# Varying a minibinder against precorrin methylase

The target is precorrin methylase from Alphaproteobacteria, possibly a single domain of it.

Target sequence: MRVIGFGLRPSASRQALEHVFARALDKIGSHNGLSVVADSLATLSKRAGHPAFQALAQAHELPVIAVEETAVAGIKTHTRSARIEALFGTGSIAEATALLAAGDGARIIVSRIVSPDGTASAAVAETEGLTGI

Starting binder sequence: PTDAEVARRVFEIMEKADDEFFRTRSRDLAMGYLAVALRMARDIGNRDLQRRAKLLMDAIRADADEDDRRRNQ

Structure prediction before any mutation:
């Protein structure tokens, strides 16, 4: 299962989200003209209803896995923000939500990408297992 | 209010401080909110929230210092 996890501020625009989504896809790479993008998006429960994020999910016809913010505490991440660590107990919301949503044994395959305006971030995690949140 | 309710309010104030700094780049405004959050965390004896509020203060100061360096390049 492959999941794109997102961190976003309330002010994040659709454009900022599309930017990090497109860059995340680009870093996954393409397979022989057959594009297997991701199985779902993920973000914090309190961000899952954000209008721009919902529009992103609808435009790409991807389901959303809402992750409880208490569940991210203690999750080790490749990239680490001191602010996010202080607020949530993990170094990256994008990476932590991707790992949790992808399930047991998930690994980061795309480290956190941040939009130019700093309002949105994305990361990609993957597992071969059937375990999901 | 219960200690759990106060702790949730402390976290909300910490998030507000972070967002206000992002929006305004005002160190003083963010530190004002975090001083309130730290006092509330102390009042309920929550050492974890006290530590986290101080860590967020340090992170915002470092971000503000980085802004100053970029402005001077």
């Amino acid at each position: 299962m492959r999941v794109i996890g997102f961190g976003l501020r309330p002010s994040a625009s659709r454009q900022a989200l599309e930017h990090v989504f497109a860059r995340a896809l680009d870093k996954i790479g393409s397979h022989n003209g057959l594009s297997v993008v991701a199985d779902s998006l993920a973000t914090l429960s309190k961000r899952a209803g954000h209008p721009a994020f919902q529009a992103l999910a609808q435009a790409h016809e991807l389901p959303v896995i809402a992750v409880e913010e208490t569940a991210v505490a203690g999750i080790k991440t490749h990239t680490r923000s001191a602010r996010i660590e202080a607020l949530f107990g993990t170094g990256s919301i994008a990476e932590a939500t991707a790992l949790l949503a992808a399930g047991d044994g998930a690994r980061i395959i795309v480290s956190r990408i941040v939009s130019p305006d700093g309002t949105a971030s994305a990361a990609v995690a993957e597992t071969e297992g059937l375990t999901g949140i | 209010p219960t200690d759990a309710e106060v702790a949730r309010r402390v976290f909300e104030i910490m998030e507000k401080a972070d967002d206000e700094f992002f929006r305004t780049r005002s160190r003083d405004l963010a530190m004002g909110y975090l001083a309130v959050a730290l006092r509330m965390a102390r009042d309920i004896g929550n050492r974890d929230l006290q530590r986290r509020a101080k860590l967020l203060m340090d992170a915002i100061r470092a971000d503000a210092d980085e802004d100053d360096r970029r402005r001077n390049q």

Every structure and effect described here comes from computational prediction, not from measurement.

## 1. D18→F

The starting design is our first reference, the best design so far, against which a mutant is judged. Its D18, on helix 1, forms salt bridges with target R9 and R83 and rests against target L87. Where D18→F is made, predicted affinity drops sharply.

The mutant cannot be placed on the target with confidence. A phenyl ring has no charge to offer the arginines, so losing the salt bridges is the likely cost.

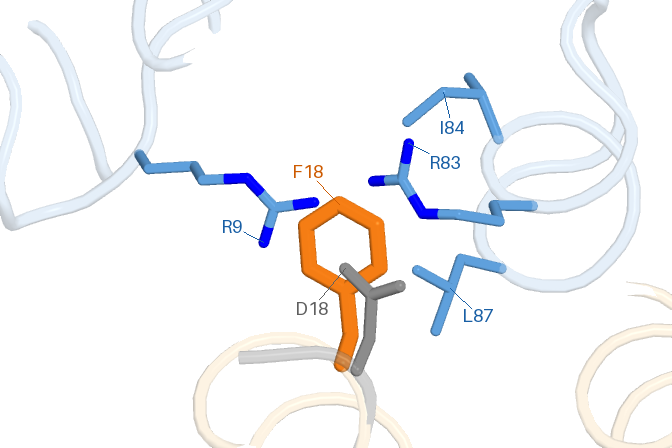
D18→F overlaid on the reference pose, with the old side chain in gray, the new one in orange and target R9, R83, I84 and L87 in blue. These views use one predicted model apiece and draw its polar contacts as dashes; the discussion ignores those that don't recur across predictions.

## 2. D19→R

Next along helix 1, binder D19 also pairs with R9, which lies in a target loop. With D19→R, the binder's modelled hold on the target loosens greatly.

No reliable binding arrangement emerges. Reversing the charge removes a salt bridge and probably adds repulsion from target R9.

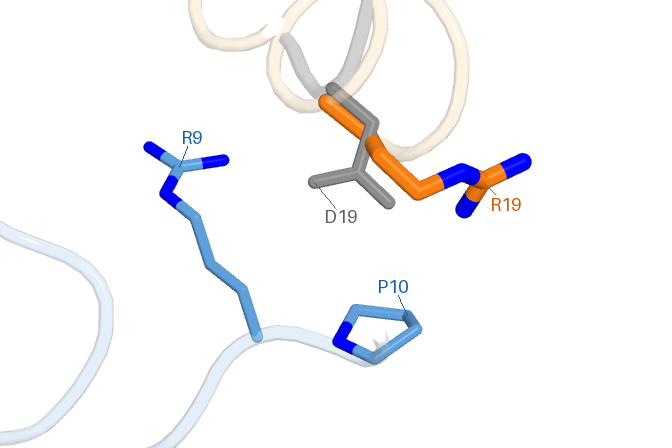
D19→R overlaid on the reference pose, beside target R9 and P10.

## 3. E15→D

Binder E15, on helix 1, makes a salt bridge with K46 in a target helix. Applied to the reference, E15→D is predicted to disfavor binding.

The mutant's placement is uncertain. The charge is kept, so the loss may come from the shorter side chain, which has less reach and less nonpolar surface.

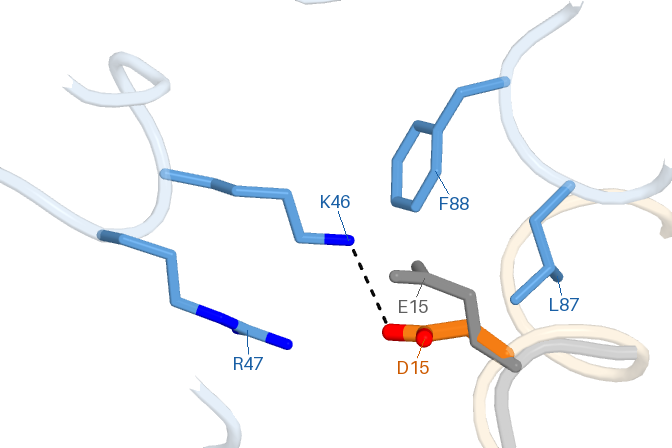
E15→D with target K46, R47, L87 and F88.

## 4. L55→V

On helix 3, binder L55 only grazes target A86. Where L55→V is made, computed affinity is roughly preserved, and the mutation is not carried forward.

The valine settles against target A86, while binder L56 loses contact with that residue and binder A59 with target A82. Binder E15 also comes near the like-charged target E69. These shifts may cancel out, or each may matter little.

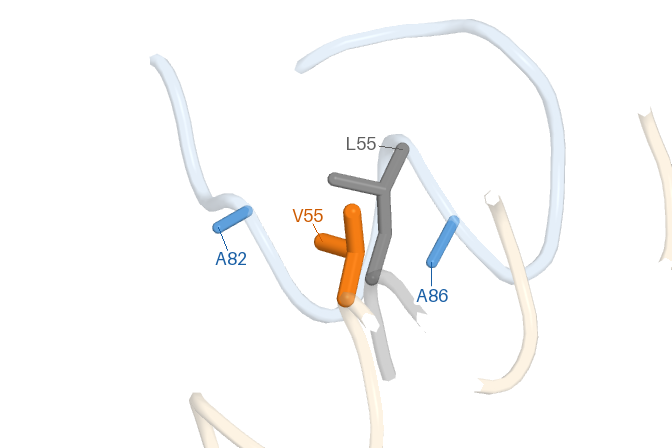
L55→V with target A82 and A86.

## 5. F11→G

Binder F11, on helix 1, lies against target E69, L87 and F88. With F11→G, the predicted hold on the target is about unchanged, and the reference keeps F11.

Glycine makes no lasting contact with the target, so the contacts do not explain this tolerance. A large side chain can sit in an interface and apparently contribute little.

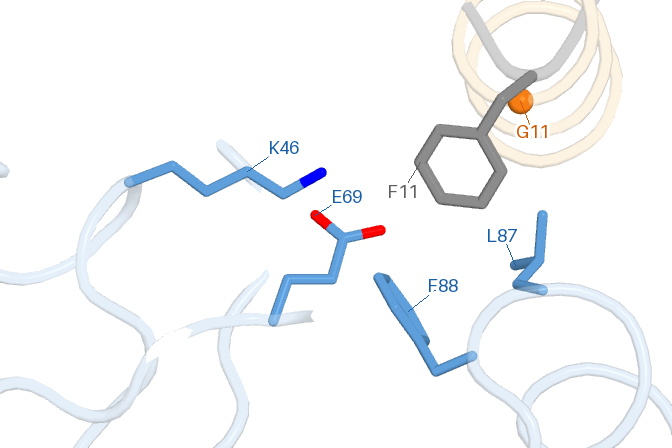
F11→G with target K46, E69, L87 and F88.

## 6. D18→M

This mutant puts a flexible, nonpolar chain in place of binder D18, the partner of target R9 and R83. Applied to the reference, D18→M strongly disfavors modelled binding.

The prediction settles on no dependable complex. Methionine should adapt to a tight space more easily than phenylalanine, which points to the missing charge as their shared problem.

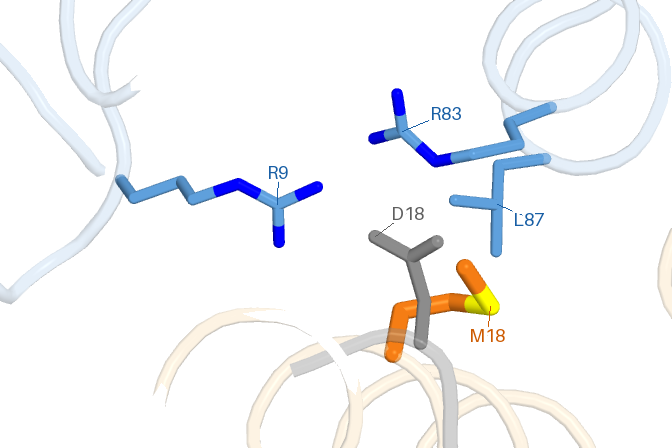
D18→M overlaid on the reference pose, near target R9, R83 and L87.

## 7. D19→Y

Here an aromatic residue replaces binder D19, which is salt-bridged to target R9. Where D19→Y is made, expected affinity falls steeply.

The new contacts cannot be read reliably. Tyrosine can stack against arginine in other settings, but here that seems no substitute for a well-placed carboxylate.

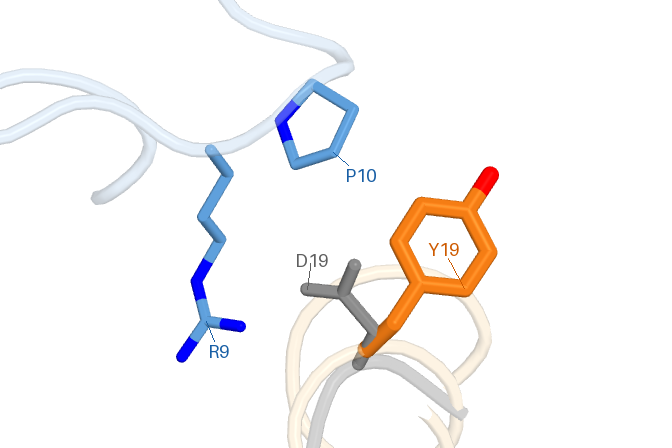
D19→Y overlaid on the reference pose, beside target R9 and P10.

## 8. F22→S

The ring of binder F22, on helix 1, rests on the target loop residues R9, G118 and T119. With F22→S, the binder's computed hold becomes much looser.

No convincing pose is found. Glycine leaves the backbone accessible to a flat ring, and a small, polar serine probably cannot cover that surface.

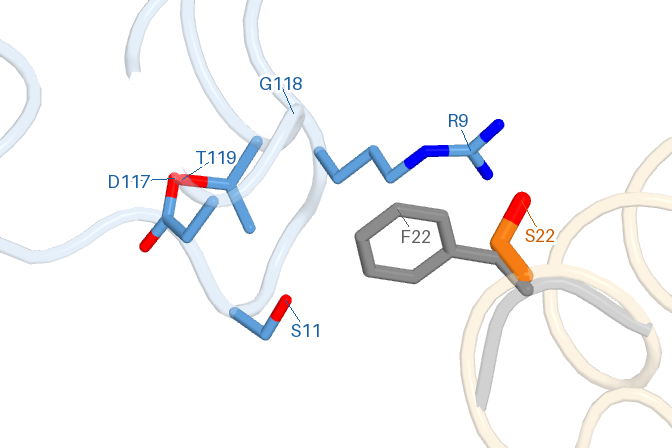
F22→S overlaid on the reference pose, near target R9, G118 and T119.

## 9. D19→E

This mutation keeps the charge that binder D19 presents to target R9 and lengthens the side chain by one methylene group. Applied to the reference, D19→E is predicted to disfavor binding heavily.

The binder's position is left in doubt. Charge alone appears insufficient: the salt bridge may need the distance and angle that aspartate provides.

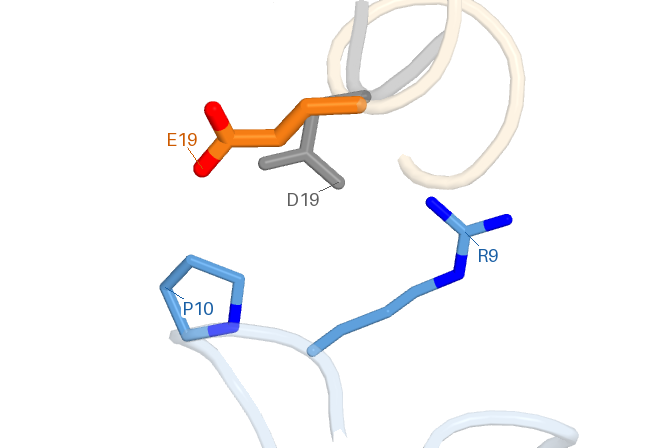
D19→E overlaid on the reference pose, beside target R9 and P10.

## 10. D18→S

A small, polar residue now replaces binder D18 beside target R9, R83 and L87. Where D18→S is made, modelled affinity declines sharply.

There is no trustworthy pose to inspect. Serine is unlikely to crowd the site, so excess bulk cannot explain all the losses here. What phenylalanine, methionine and serine all lack is the carboxylate.

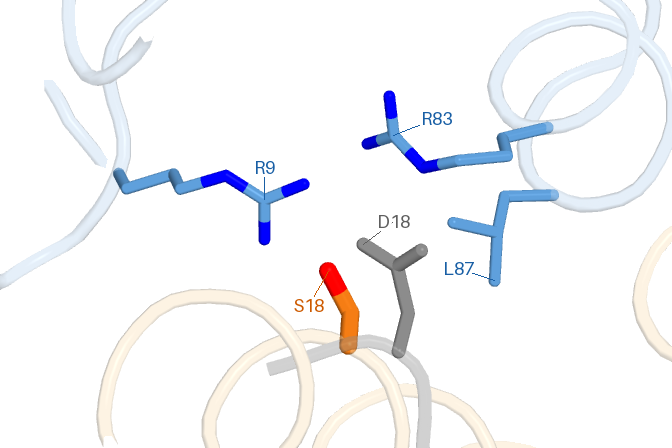
D18→S overlaid on the reference pose, near target R9, R83 and L87.

## 11. F22→G

This mutation removes the whole side chain with which binder F22 covers target R9, G118 and T119. With F22→G, the predicted hold weakens greatly.

The complex is poorly defined. Lost packing is the simplest explanation, and glycine's flexibility may also destabilize helix 1. Compare binder position 11, where the same substitution is tolerated.

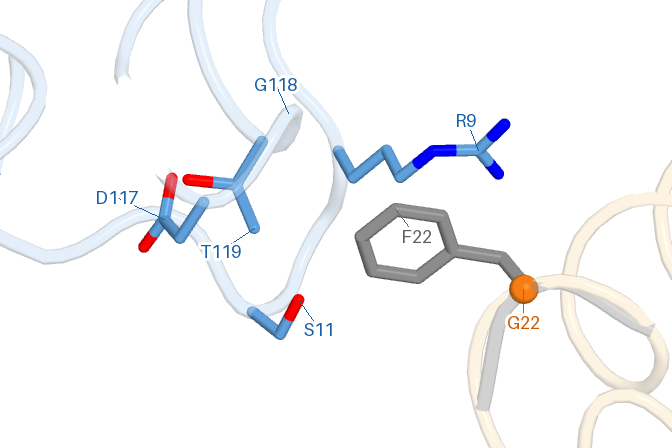
F22→G overlaid on the reference pose, near target R9, G118 and T119.

## 12. F22→V

Valine keeps a hydrophobic group where binder F22 meets target R9, G118 and T119. Applied to the reference, F22→V strongly disfavors computed binding.

The mutant finds no clear seat on the target. Being nonpolar seems not to be enough, since a short, branched chain has neither the reach nor the flat face of a ring.

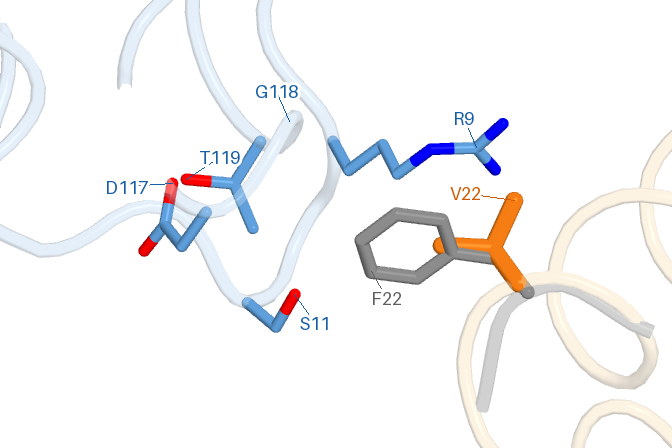
F22→V overlaid on the reference pose, near target R9, G118 and T119.

## 13. D63→Y

Binder D63, on helix 3, makes only marginal contact with target R83. Where D63→Y is made, predicted affinity falls.

The pose is too uncertain to show why. Aspartate may attract the arginine from a distance, or tyrosine may be too bulky for this spot.

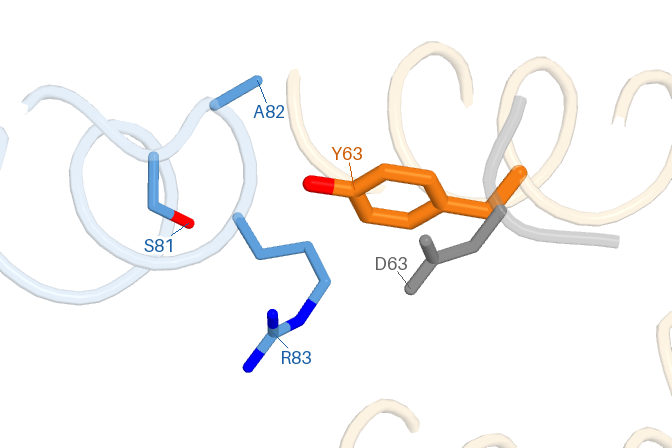
D63→Y with target S81, A82 and R83.

## 14. R52→T

From helix 3, binder R52 hydrogen-bonds to the backbone of A86 and L87 in a target helix. With R52→T, the binder's expected hold loosens severely.

No dependable arrangement is predicted. Arginine carries its hydrogen-bond donors at the end of a long chain, and threonine is probably too short to reach the same carbonyl oxygens.

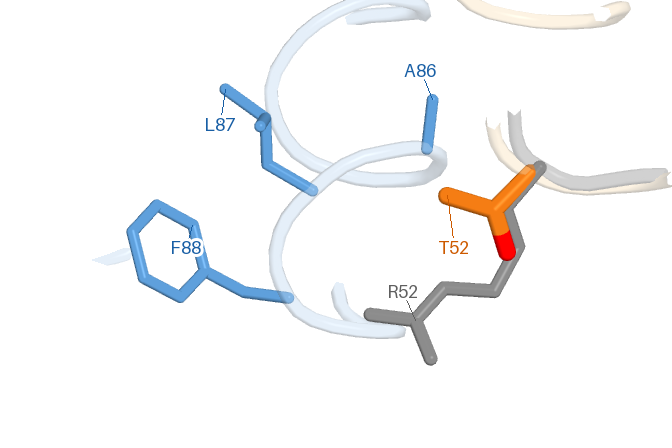
R52→T overlaid on the reference pose, near target A86, L87 and F88.

## 15. F22→D

This mutant places an acid where binder F22 touches target R9, G118 and T119. Applied to the reference, F22→D is expected to disfavor binding strongly.

Its binding mode is unresolved. Aspartate could in principle pair with target R9, but like serine, glycine and valine it gives up the broad ring that this patch seems to require.

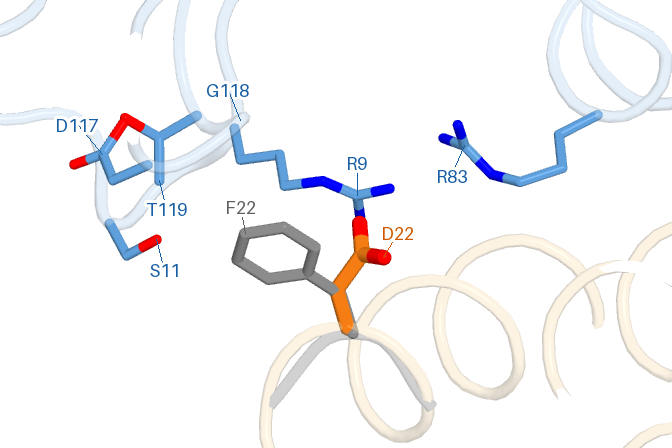
F22→D overlaid on the reference pose, near target R9, R83, D117, G118 and T119.

## 16. R52→F

A large, nonpolar residue takes the place of binder R52, which bonds to the backbone of target A86 and L87. Where R52→F is made, computed affinity plunges.

The binder cannot be positioned reliably. Phenylalanine has size but no side-chain donor, while threonine has a donor but little reach. The site plausibly needs both.

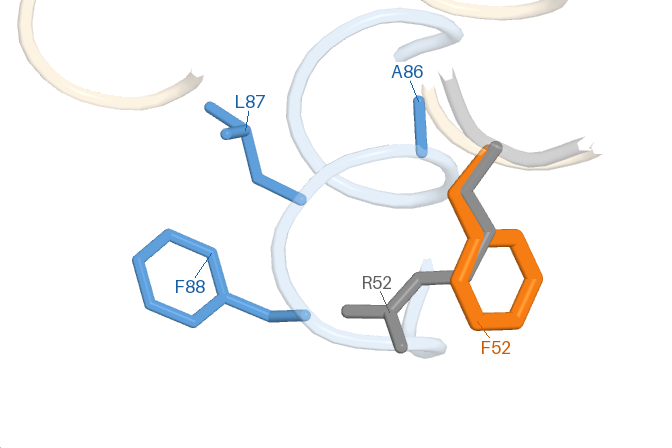
R52→F overlaid on the reference pose, near target A86, L87 and F88.

## 17. D63→E

This mutation adds a methylene group to binder D63, which just brushes target R83. With D63→E, the modelled hold on the target tightens greatly, and this mutant becomes the reference.

Binder E63 lies against target R83 and forms a salt bridge with it. Binder F21 and I60 also gain contact with that arginine, although binder R25 brings a like charge close to it. The extra length probably lets the carboxylate reach its partner. The same substitution is costly at binder position 19, where aspartate already reaches.

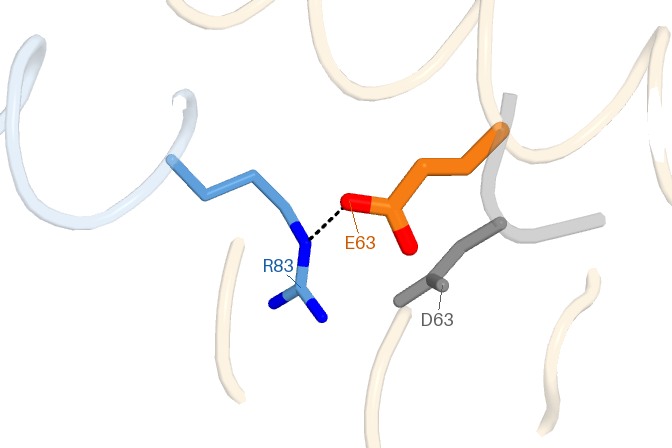
D63→E with target R83.

## 18. L56→V

In the reference, which now carries E63, L56 on helix 3 nestles against target R83, A86 and L87. Applied to this design, L56→V strongly disfavors predicted binding, so leucine stays.

No well-defined complex results. The shorter valine likely leaves a gap against the target helix, and its branching near the backbone suits the binder's own helix less well.

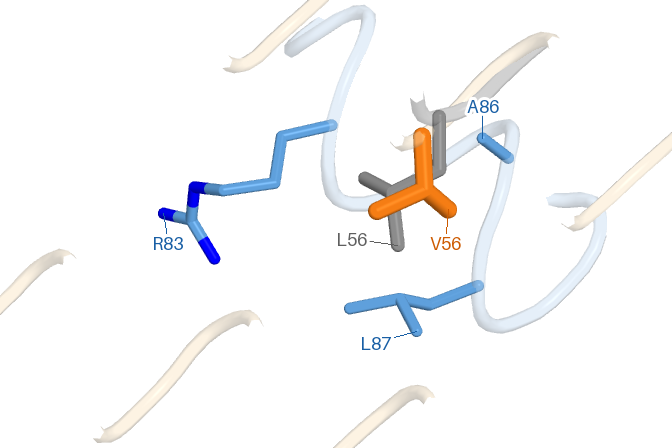
L56→V with target R83, A86 and L87.

## 19. E15→L

A nonpolar residue replaces binder E15, the salt-bridge partner of target K46. Where E15→L is made, predicted affinity climbs, and this mutant becomes the reference.

Binder L15 sits against target K46, L87 and F88, while binder E12 takes over the salt bridge to K46. Around target R83, the contacts from binder F21 and I60 disappear, as does the close approach of binder R25. The gain plausibly comes from covering a hydrophobic patch while the lysine keeps a partner. That also fits the loss with aspartate, which offers less nonpolar surface than either glutamate or leucine.

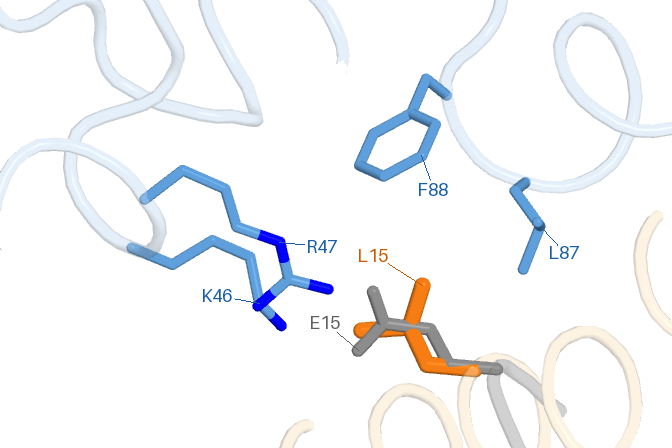
E15→L with target K46, R47, L87 and F88.

## What this target wants from a binder

The best design of the series carries E15→L + D63→E. Its interface is modelled with confidence, and it is predicted to bind far better than the starting design.

Final binder sequence: PTDAEVARRVFEIMLKADDEFFRTRSRDLAMGYLAVALRMARDIGNRDLQRRAKLLMDAIRAEADEDDRRRNQ

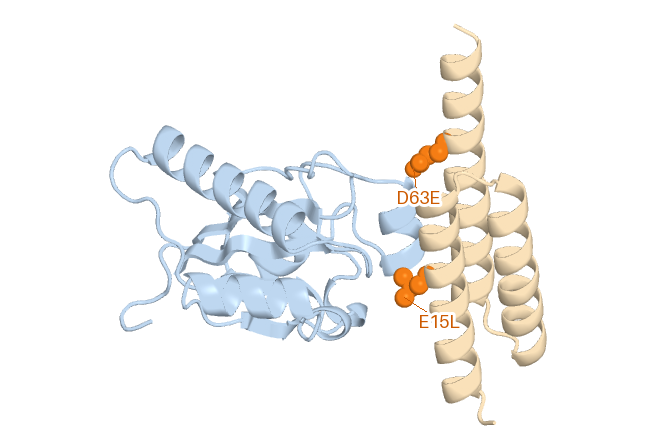
The final complex, with the target in pale blue, the binder in pale orange and the side chains changed by E15→L + D63→E as orange spheres.

The predictions favor acids of suitable length facing target R9 and R83. Binder D18 engages both arginines, D19 pairs with target R9, and the longer E63 reaches target R83. Aspartate and glutamate are not interchangeable here: position 19 prefers the first and position 63 the second.

Around these charges, the predictions favor nonpolar side chains large enough to cover the target's surface. That means a ring at binder position 22 over target R9, G118 and T119, leucine at 56 against target R83, A86 and L87, and leucine at 15 beside target L87 and F88, with binder E12 pairing with target K46. Binder position 52 appears to need a long hydrogen-bond donor, arginine, for the backbone of target A86 and L87.

The binder changes to avoid, on these predictions, are removing the charge at 18 or 19, lengthening D19, giving up the ring at 22 or the arginine at 52, shortening L56, and placing aspartate at 15 or tyrosine at 63. Positions 11 and 55 look more forgiving, though each is tested with only one substitution.